Scientist: An asparagine in a loop of the target lies where all three binding loops of this nanobody meet. The target is an RNA polymerase sigma subunit from Paenibacillus.

Its sequence is: MENELQVLMNNYNCVENTFIHKLSEESFFDFPSFWDYYNSVRVVIKETIDKPLDREISRAISFTHAKILEHIIWEYSDNNLGQIKNFPFDKLHLIIERLSFLVDGYFQGYLIDESNFDEELQNPLFNENV

The starting nanobody is: QVQLVESGGGLVQPGGSLRLSCAASGITLSNTNPGWYRQAPGKQRELVARSLSREFIKYADSVKGRFTISRDNDKSTVYLQMNSLKPEDTAVYYCNIKTLYVDAPDKVDSWGQGTQVTVSS

Computed backbone of the complex, before any changes:
């Protein structure tokens, strides 16, 4: 969990090479770092599922989620100053779905089995031919 | 032991409506991902509607705006309301219920036997 917690905290702090840094500072939606973030938070949830909520982890998960949503909302603004490259307009609802369950799963103490999600957006750690 | 029984199929004219029901026994729906699939003769089974939650529902493009999936957790029943039916909707409709969470004590991925829907003049 230590590495995965560090990935979460680095995204929260907008550290270089993270998904959040690429999204907010480089205007680029990078799927590899998105999945690194997503899967790291899944590990944090799994390792804390039966423990009391930690305020710092709770803040990092909540703030990072809000930051992602802010950038999504901004992309639909008529007056945005730039466009996010590689922005997944056609899969956005699937990304929002995953992130919503991720955050709710942390606070409620669960993980969704990845096989329940739409195969049009497959988690590379759980990608099997179906 | 999980059992799924579909009902509500039948013969209907184009433009008509049907409501399919899937009665589930041996499982609590609140922790599941229910869905409806269909299979026409000579075709592969295809997703019609699937509900991860009230907010996250997927419909096949061919049924969007016409079909609505819903559930009643207290009655352990999944529904598919089908409006504005077309001949292309003719198929056997199957209910599928799948365990939602990774660490669920009893993993389930169960199918009903199907109910025939025929849309013809």
């Amino acid at each position: 969990m230590e590495n995965e917690l560090q990935v979460l905290m680095n995204n929260y702090n907008c550290v270089e090479n993270t998904f959040i840094h690429k999204l907010s500072e480089e205007s680029f939606f990078d799927f590899p770092s998105f999945w690194d973030y997503y899967n790291s938070v899944r590990v944090v949830i799994k390792e804390t599922i039966d423990k009391p909520l930690d305020r710092e982890i709770s803040r990092a998960i909540s703030f990072t989620h809000a930051k992602i949503l802010e950038h999504i909302i901004w992309e639909y603004s008529d007056n945005n100053l730039g466009q996010i490259k590689n922005f997944p307009f056609d899969k956005l609802h699937l990304i929002i779905e995953r992130l919503s369950f991720l955050v709710d799963g942390y606070f409620q103490g669960y993980l969704i089995d990845e096989s329940n999600f739409d195969e049009e957006l497959q988690n590379p750690l759980f990608n099997e031919n179906v | 032991q999980v059992q799924l029984v579909e009902s509500g199929g039948g013969l209907v004219q184009p433009g008509g409506s049907l409501r399919l029901s899937c009665a589930a026994s041996g499982i609590t729906l609140s922790n599941t991902n229910p869905g409806w699939y269909r299979q026409a003769p000579g075709k592969q089974r295809e997703l019609v509607a699937r509900s991860l939650s009230r907010e996250f529902i997927k419909y096949a493009d061919s049924v969007k705006g016409r079909f609505t999936i819903s559930r009643d957790n207290d009655k352990s029943t999944v529904y598919l309301q089908m409006n504005s039916l077309k001949p292309e909707d003719t198929a056997v409709y199957y209910c599928n219920i799948k365990t939602l969470y990774v660490d669920a004590p009893d993993k389930v991925d169960s199918w009903g036997q199907g109910t025939q829907v025929t849309v013809s003049s």

How do they fit together?

Colleague: All structures and binding outcomes here are a model's predictions, with no experiment behind them. Numbering runs sequentially along each chain, not by an antibody scheme.

That asparagine is Asn116, in a target loop running from Tyr110 to Glu120. The binder's CDR3 lies along this loop, with Leu100 and Val102 pairing backbone to backbone with target Asp113 and Leu111. In CDR1, binder Asn33 hydrogen-bonds to Asn116. In CDR2, binder Leu52 and Phe56 rest on a target helix bearing Glu97 and Phe101. Each design is made from, and compared with, the best so far, which we call the incumbent.

Scientist: The first design has N31H and N33R in CDR1, and Y101L in CDR3. How does it fare?

Colleague: It is expected to be a stronger binder and becomes the incumbent. Binder Arg33 hydrogen-bonds to the backbone of target Asn116, while His31, like the asparagine before it, has no lasting contact. Binder Leu101 keeps the tyrosine's contact with target Tyr110 but loses Ile112. Elsewhere, binder Arg50 gains a salt bridge to target Glu119, and binder Lys98 settles against Asn116. Arginine may suit this acidic loop, but no swap can be credited alone.

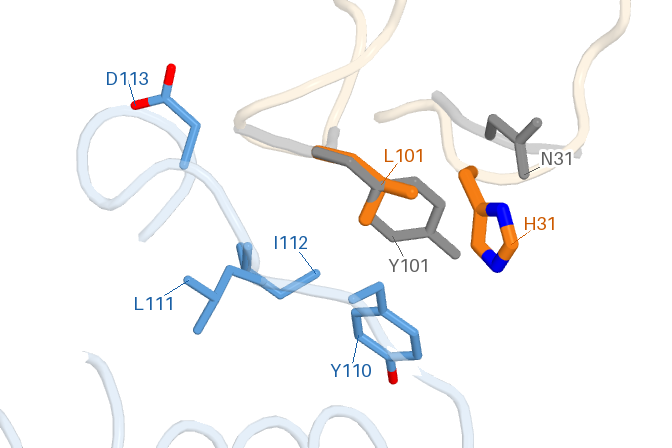
Y101L and N31H near target Tyr110 and Ile112, with old side chains in gray, new ones in orange and target residues in blue. The close-ups each come from a single predicted structure, whose polar contacts are dashed; the discussion ignores those that don't recur across predictions.

Scientist: What about R33F, with K98R and L101F in CDR3?

Colleague: Expect a much weaker binder. The ring at binder position 33 still touches target Asn116 but cannot make arginine's hydrogen bond. Binder Arg98 bonds to Asn116 where lysine bonded to Ser115, and the new ring at 101 reaches target Ile112 as well as Tyr110. Binder Leu52 and Leu100 both stop resting on Asn116, so a poorer fit around that residue is a plausible cause.

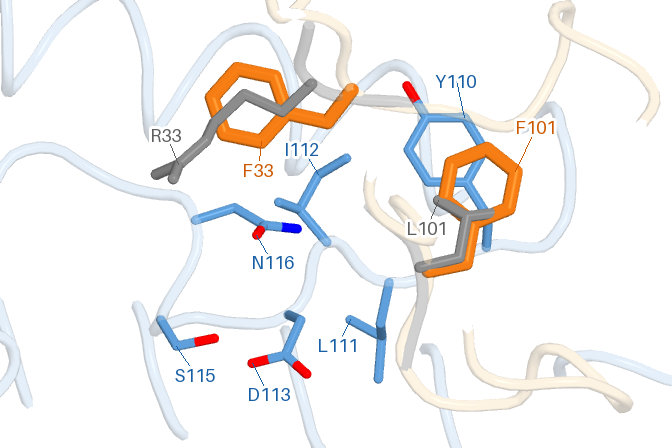
L101F and R33F beside target Tyr110, Ile112 and Asn116.

Scientist: And P34V in CDR1, with E55D and I57T in CDR2?

Colleague: Predicted binding is essentially unchanged, so the incumbent stays. None of these positions holds a contact with the target, before or after. The bridge from binder Arg50 to target Glu119 goes, as does the contact of binder Leu52 with Asn116, without evident net cost.

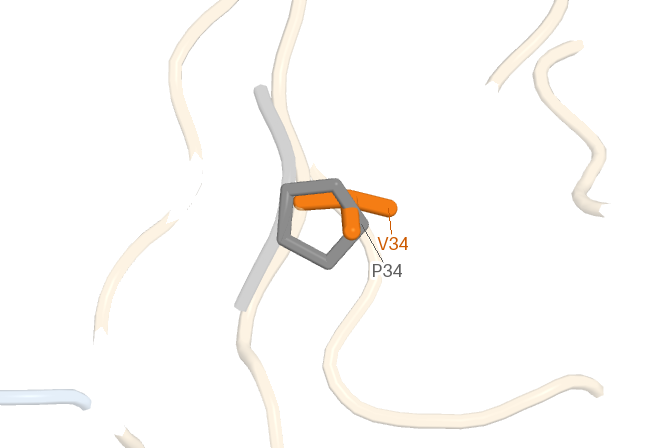
P34V, with no target residue near enough to be drawn.

Scientist: Suppose we combine L52H and S53T in CDR2 with L100N in CDR3.

Colleague: That design is expected to be a far weaker binder. It cannot be placed reliably on the target, so its contacts are unknown. In the incumbent, Leu52 lies against target Glu97, Phe101, Asn116 and Phe117, Ser53 only grazes Phe101, and Leu100 covers target Ile112 and Asn116. Making both leucines polar probably spoils the hydrophobic packing.

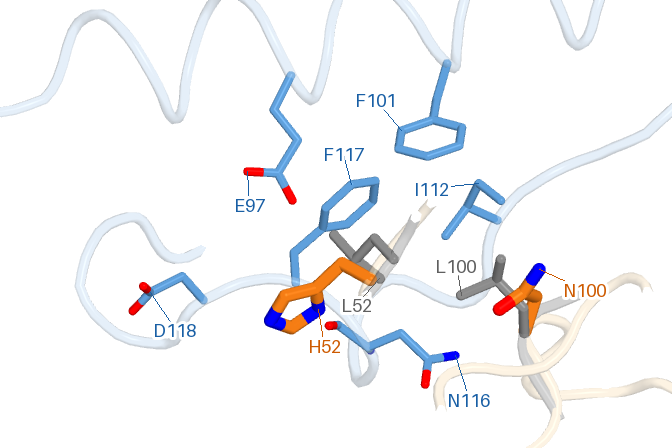
L100N and L52H laid onto the earlier design's pose, near target Phe101, Ile112, Asn116 and Phe117.

Scientist: What happens with R33K and F56L?

Colleague: A much weaker binder is predicted. Binder Lys33 reproduces arginine's contacts with target Asn116. However, binder Phe56 spans target Glu97, Ser100 and Phe101, whereas leucine reaches only Glu97. That suggests a broad, flat ring covers this helix better than a branched chain.

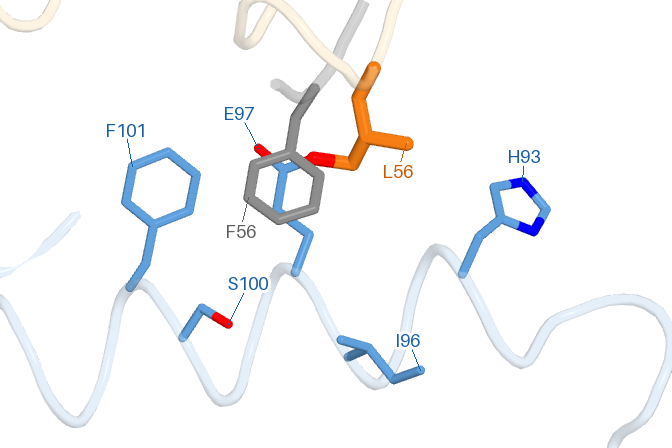
F56L against target Glu97, Ser100 and Phe101.

Scientist: How about R33N with L100I?

Colleague: This one is expected to be a weaker binder. Binder Asn33 hydrogen-bonds to target Asn116 but lacks arginine's packing there. Binder Ile100 keeps leucine's contacts except the backbone bond to Asn116. The binder also loses its Arg50 bridge, and its Leu52 leaves target Glu97 and Asn116. The shorter side chain at 33 may be responsible, though the swaps are not separated.

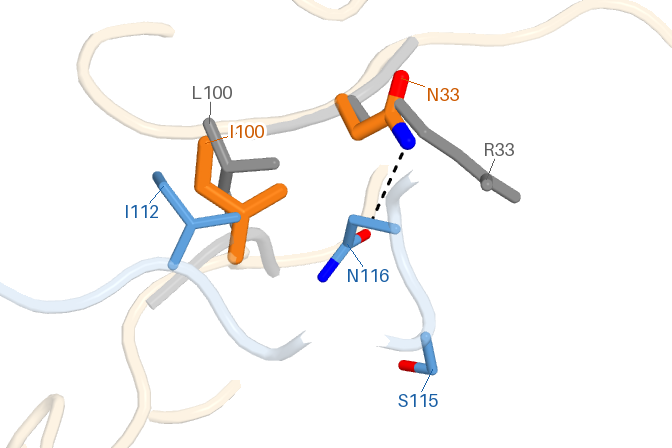
L100I and R33N around target Ile112, Ser115 and Asn116.

Scientist: What do P34V, K98R and L100V do together?

Colleague: They are expected to give a stronger binder, and all three pass into the new incumbent. Binder Val34 makes no lasting contact, and Arg98 trades lysine's hydrogen bond to target Ser115 for one to Asn116. Binder Val100 still touches target Ile112 and Asn116 and pairs with Asp113, but its backbone bond to Asn116 goes, as does that of binder Thr99. Binder His31 now meets target Tyr110, and Phe56 meets target Ile96, while Leu52 leaves Glu97 and Asn116. These mixed changes don't clearly explain the gain.

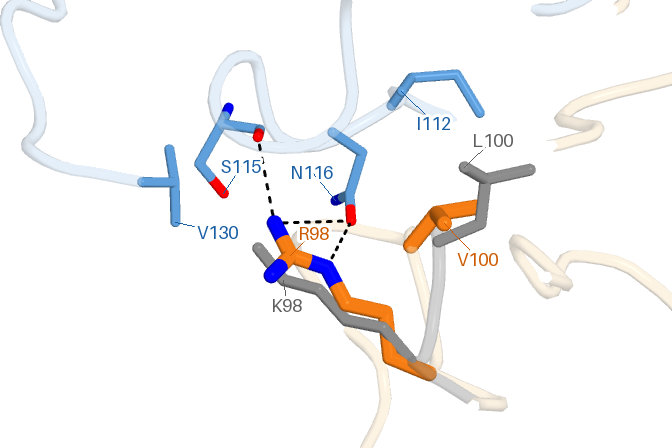
L100V and K98R next to target Ile112, Ser115 and Asn116.

Scientist: And methionine in two places, F56M and L101M?

Colleague: The expectation is a weaker binder. Binder Met101 touches target Tyr110 just as leucine does. Binder Met56 keeps target Glu97 but exchanges Ile96 and Ser100 for Phe117 and Asp118. A flexible chain seems a poor substitute for a ring lying on the helix.

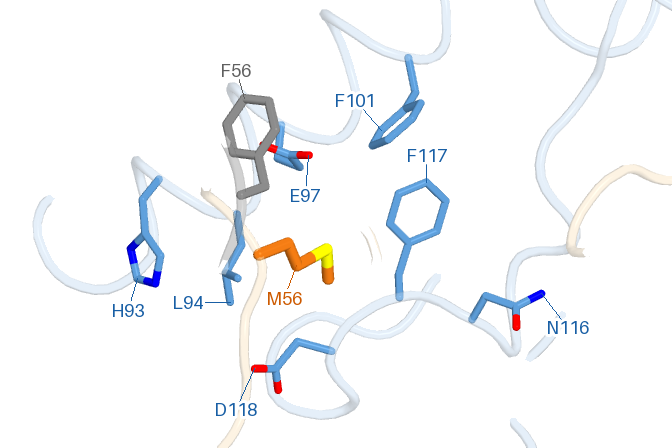
F56M among target Glu97, Phe101, Phe117 and Asp118.

Scientist: What of H31Y, F56Y and V102I, one in each loop?

Colleague: It is expected to be neither a stronger nor a weaker binder, and the swaps are not kept. Binder Tyr31 rests on target Tyr110 like histidine, and Ile102 preserves valine's contacts with target Leu111 and Asp113. Binder Tyr56 loses target Ile96 but stays on Glu97 and hydrogen-bonds to Ser100. Each swap preserves aromatic or branched character, which may be why the set is tolerated.

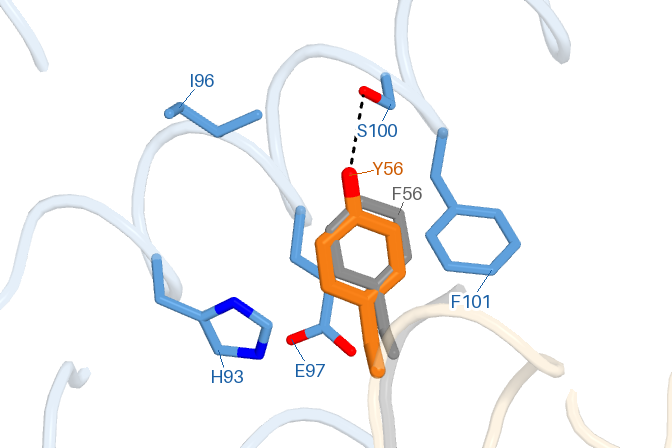
F56Y beside target Ile96, Glu97 and Ser100.

Scientist: How does F56Y do alongside L52E and V100I?

Colleague: That combination is expected to be a far weaker binder. Binder Glu52 still touches target Phe101, but it loses Phe117 and puts a negative charge near target Glu97. The binder's Arg50 bridge also disappears. Binder Tyr56 again bonds to target Ser100, touching Glu97 and Phe101, and Ile100 keeps valine's contacts. Repulsion and lost packing at 52 are therefore the likeliest causes.

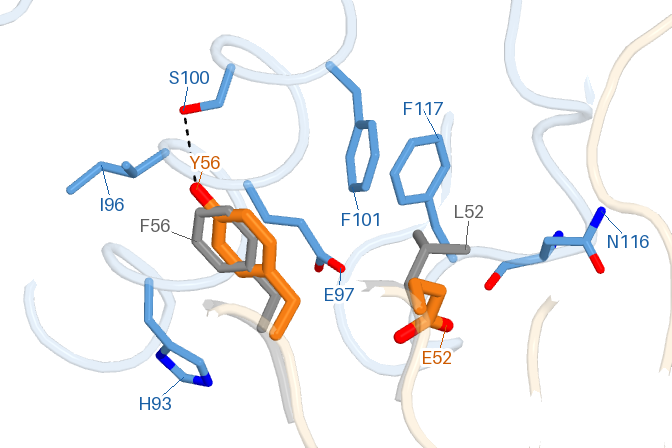
F56Y and L52E near target Glu97, Ser100, Phe101 and Phe117.

Scientist: Take L52G, with V102I and D103E in CDR3.

Colleague: A much weaker binder is expected, with no trustworthy placement on the target. Binder Ile102 was tolerated earlier, and Asp103 has no stable contact in the incumbent. Suspicion falls on glycine at 52, which leaves no side chain to meet target Phe101 and Phe117 and may loosen CDR2.

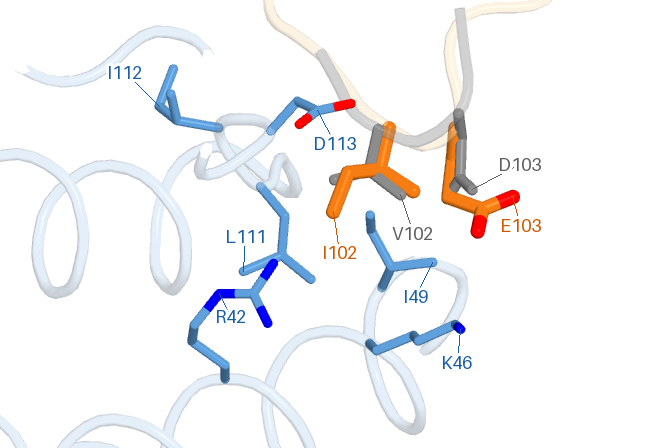
V102I and D103E near target Arg42, Lys46, Leu111 and Asp113.

Scientist: What comes of L52K, F56Q and L101R?

Colleague: These too are expected to make a far weaker binder, and the bound arrangement is uncertain. The replaced binder residues cover target Phe101 and Phe117, the helix around Glu97, and Tyr110, respectively. Long polar side chains probably cannot replace that packing, even though positive charge looks attractive near an acidic site.

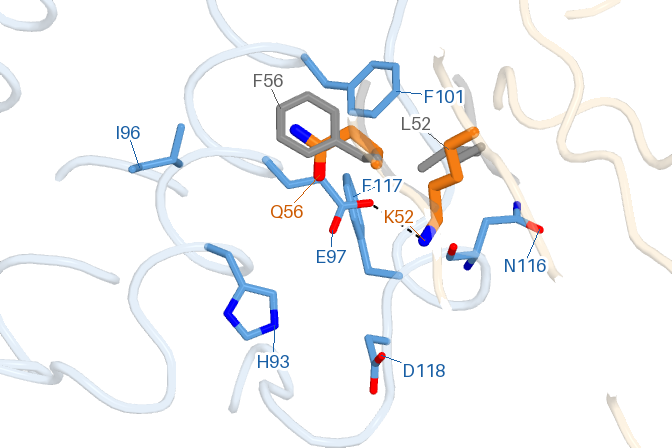
L52K and F56Q with target Ile96, Glu97, Phe101 and Phe117.

Scientist: And I57P in CDR2 with V102E in CDR3?

Colleague: This design is expected to be a stronger binder and takes over as incumbent. Binder Glu102 keeps valine's backbone pairing with target Leu111 and its packing against Leu111 and Asp113, while adding salt bridges to the target's helical Arg42 and Lys46. Position 57 stays off the target, but binder Ser53 now hydrogen-bonds to target Glu97 and lies against it and Phe101, while Phe56 leaves Ser100. Charge pairing may help, and so may proline reshaping CDR2; their shares are unknown.

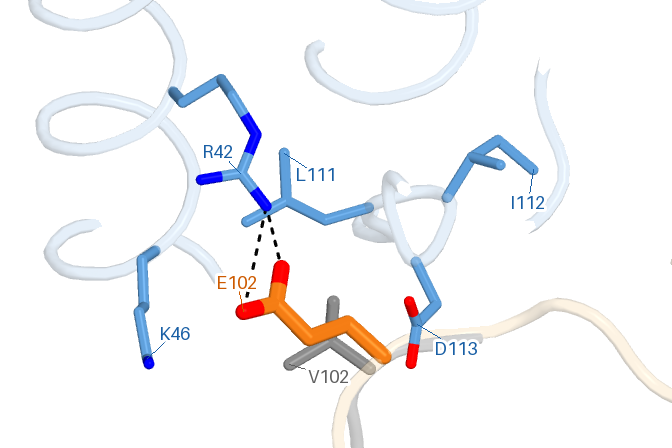
V102E with target Arg42, Lys46, Leu111 and Asp113.

Scientist: What about R33I and F56S?

Colleague: The prediction is a much weaker binder. Binder Ile33 only brushes target Asn116, losing arginine's bond to its backbone. Binder Ser56 hydrogen-bonds to target Glu97 but gives up the ring's coverage of His93, Ile96 and Glu97. Salt bridges from binder Lys58 to target Glu120 and binder Lys107 to target Asp113 also vanish. The new hydrogen bond apparently cannot repay those losses.

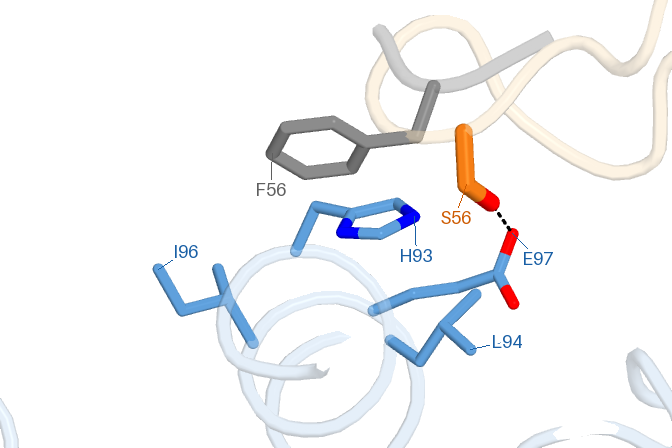
F56S facing target His93, Ile96 and Glu97.

Scientist: How do V100T and D103V compare?

Colleague: Binding is expected to be about the same, so the incumbent stands. Binder Thr100, similar in shape to valine, keeps its contacts and regains the backbone bond to target Asn116. Binder Val103 loses the salt bridge that Asp103 makes to target Lys46 in this incumbent. Elsewhere, the binder gains contacts with Ser115 and Asn116 but loses its Lys107 bridge and the contact of Phe56 with Glu97. Gains and losses may cancel.

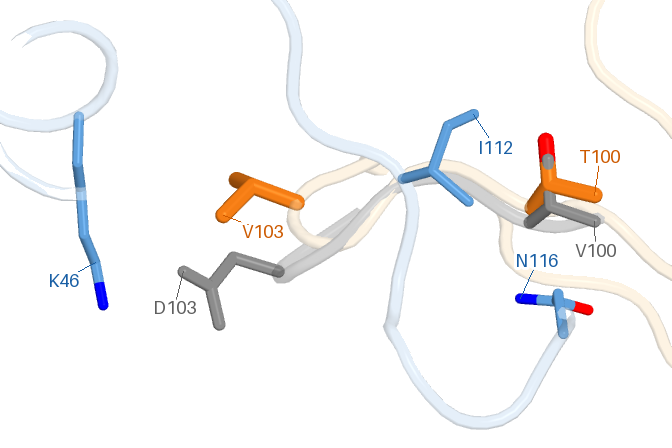
V100T and D103V near target Lys46, Ile112 and Asn116.

Scientist: Which design is best overall?

Colleague: The one carrying N31H, N33R, P34V, I57P, K98R, L100V, Y101L and V102E. It is expected to be a far stronger binder than the start, and its interface is predicted with confidence.

Its sequence is: QVQLVESGGGLVQPGGSLRLSCAASGITLSHTRVGWYRQAPGKQRELVARSLSREFPKYADSVKGRFTISRDNDKSTVYLQMNSLKPEDTAVYYCNIRTVLEDAPDKVDSWGQGTQVTVSS

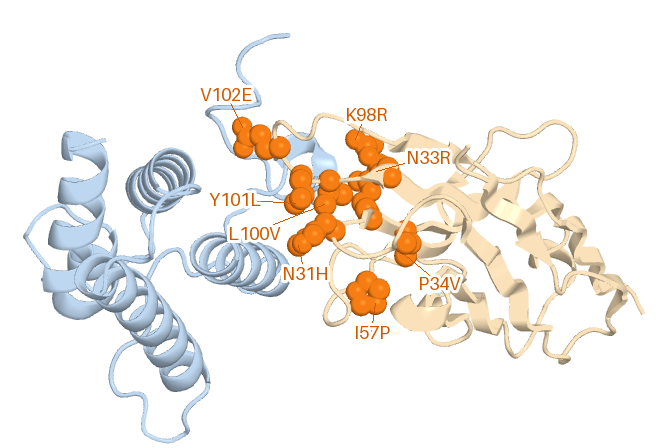
The whole final complex, with the target pale blue, the binder pale orange and side chains that differ from the start as orange spheres.

Scientist: So what does this target want from a binder?

Colleague: In CDR2, the predictions favor leucine at binder position 52, against target Phe101 and Phe117, and an aromatic ring at 56, on the helix around Glu97. In CDR1 they favor arginine at 33, bonding to the backbone of target Asn116. They favor a CDR3 that pairs with the backbone of target Leu111 and Asp113, with a compact branched residue at 100, leucine at 101 against Tyr110, and glutamate at 102 facing Arg42 and Lys46. Around these, binder Arg50, Lys58 and Lys107 complement the target's acidic loop.

They disfavor designs with charged, polar or absent side chains at 52, no ring at 56, or hydrophobic residues at 33. Because the swaps come in groups, each single-position preference remains an inference.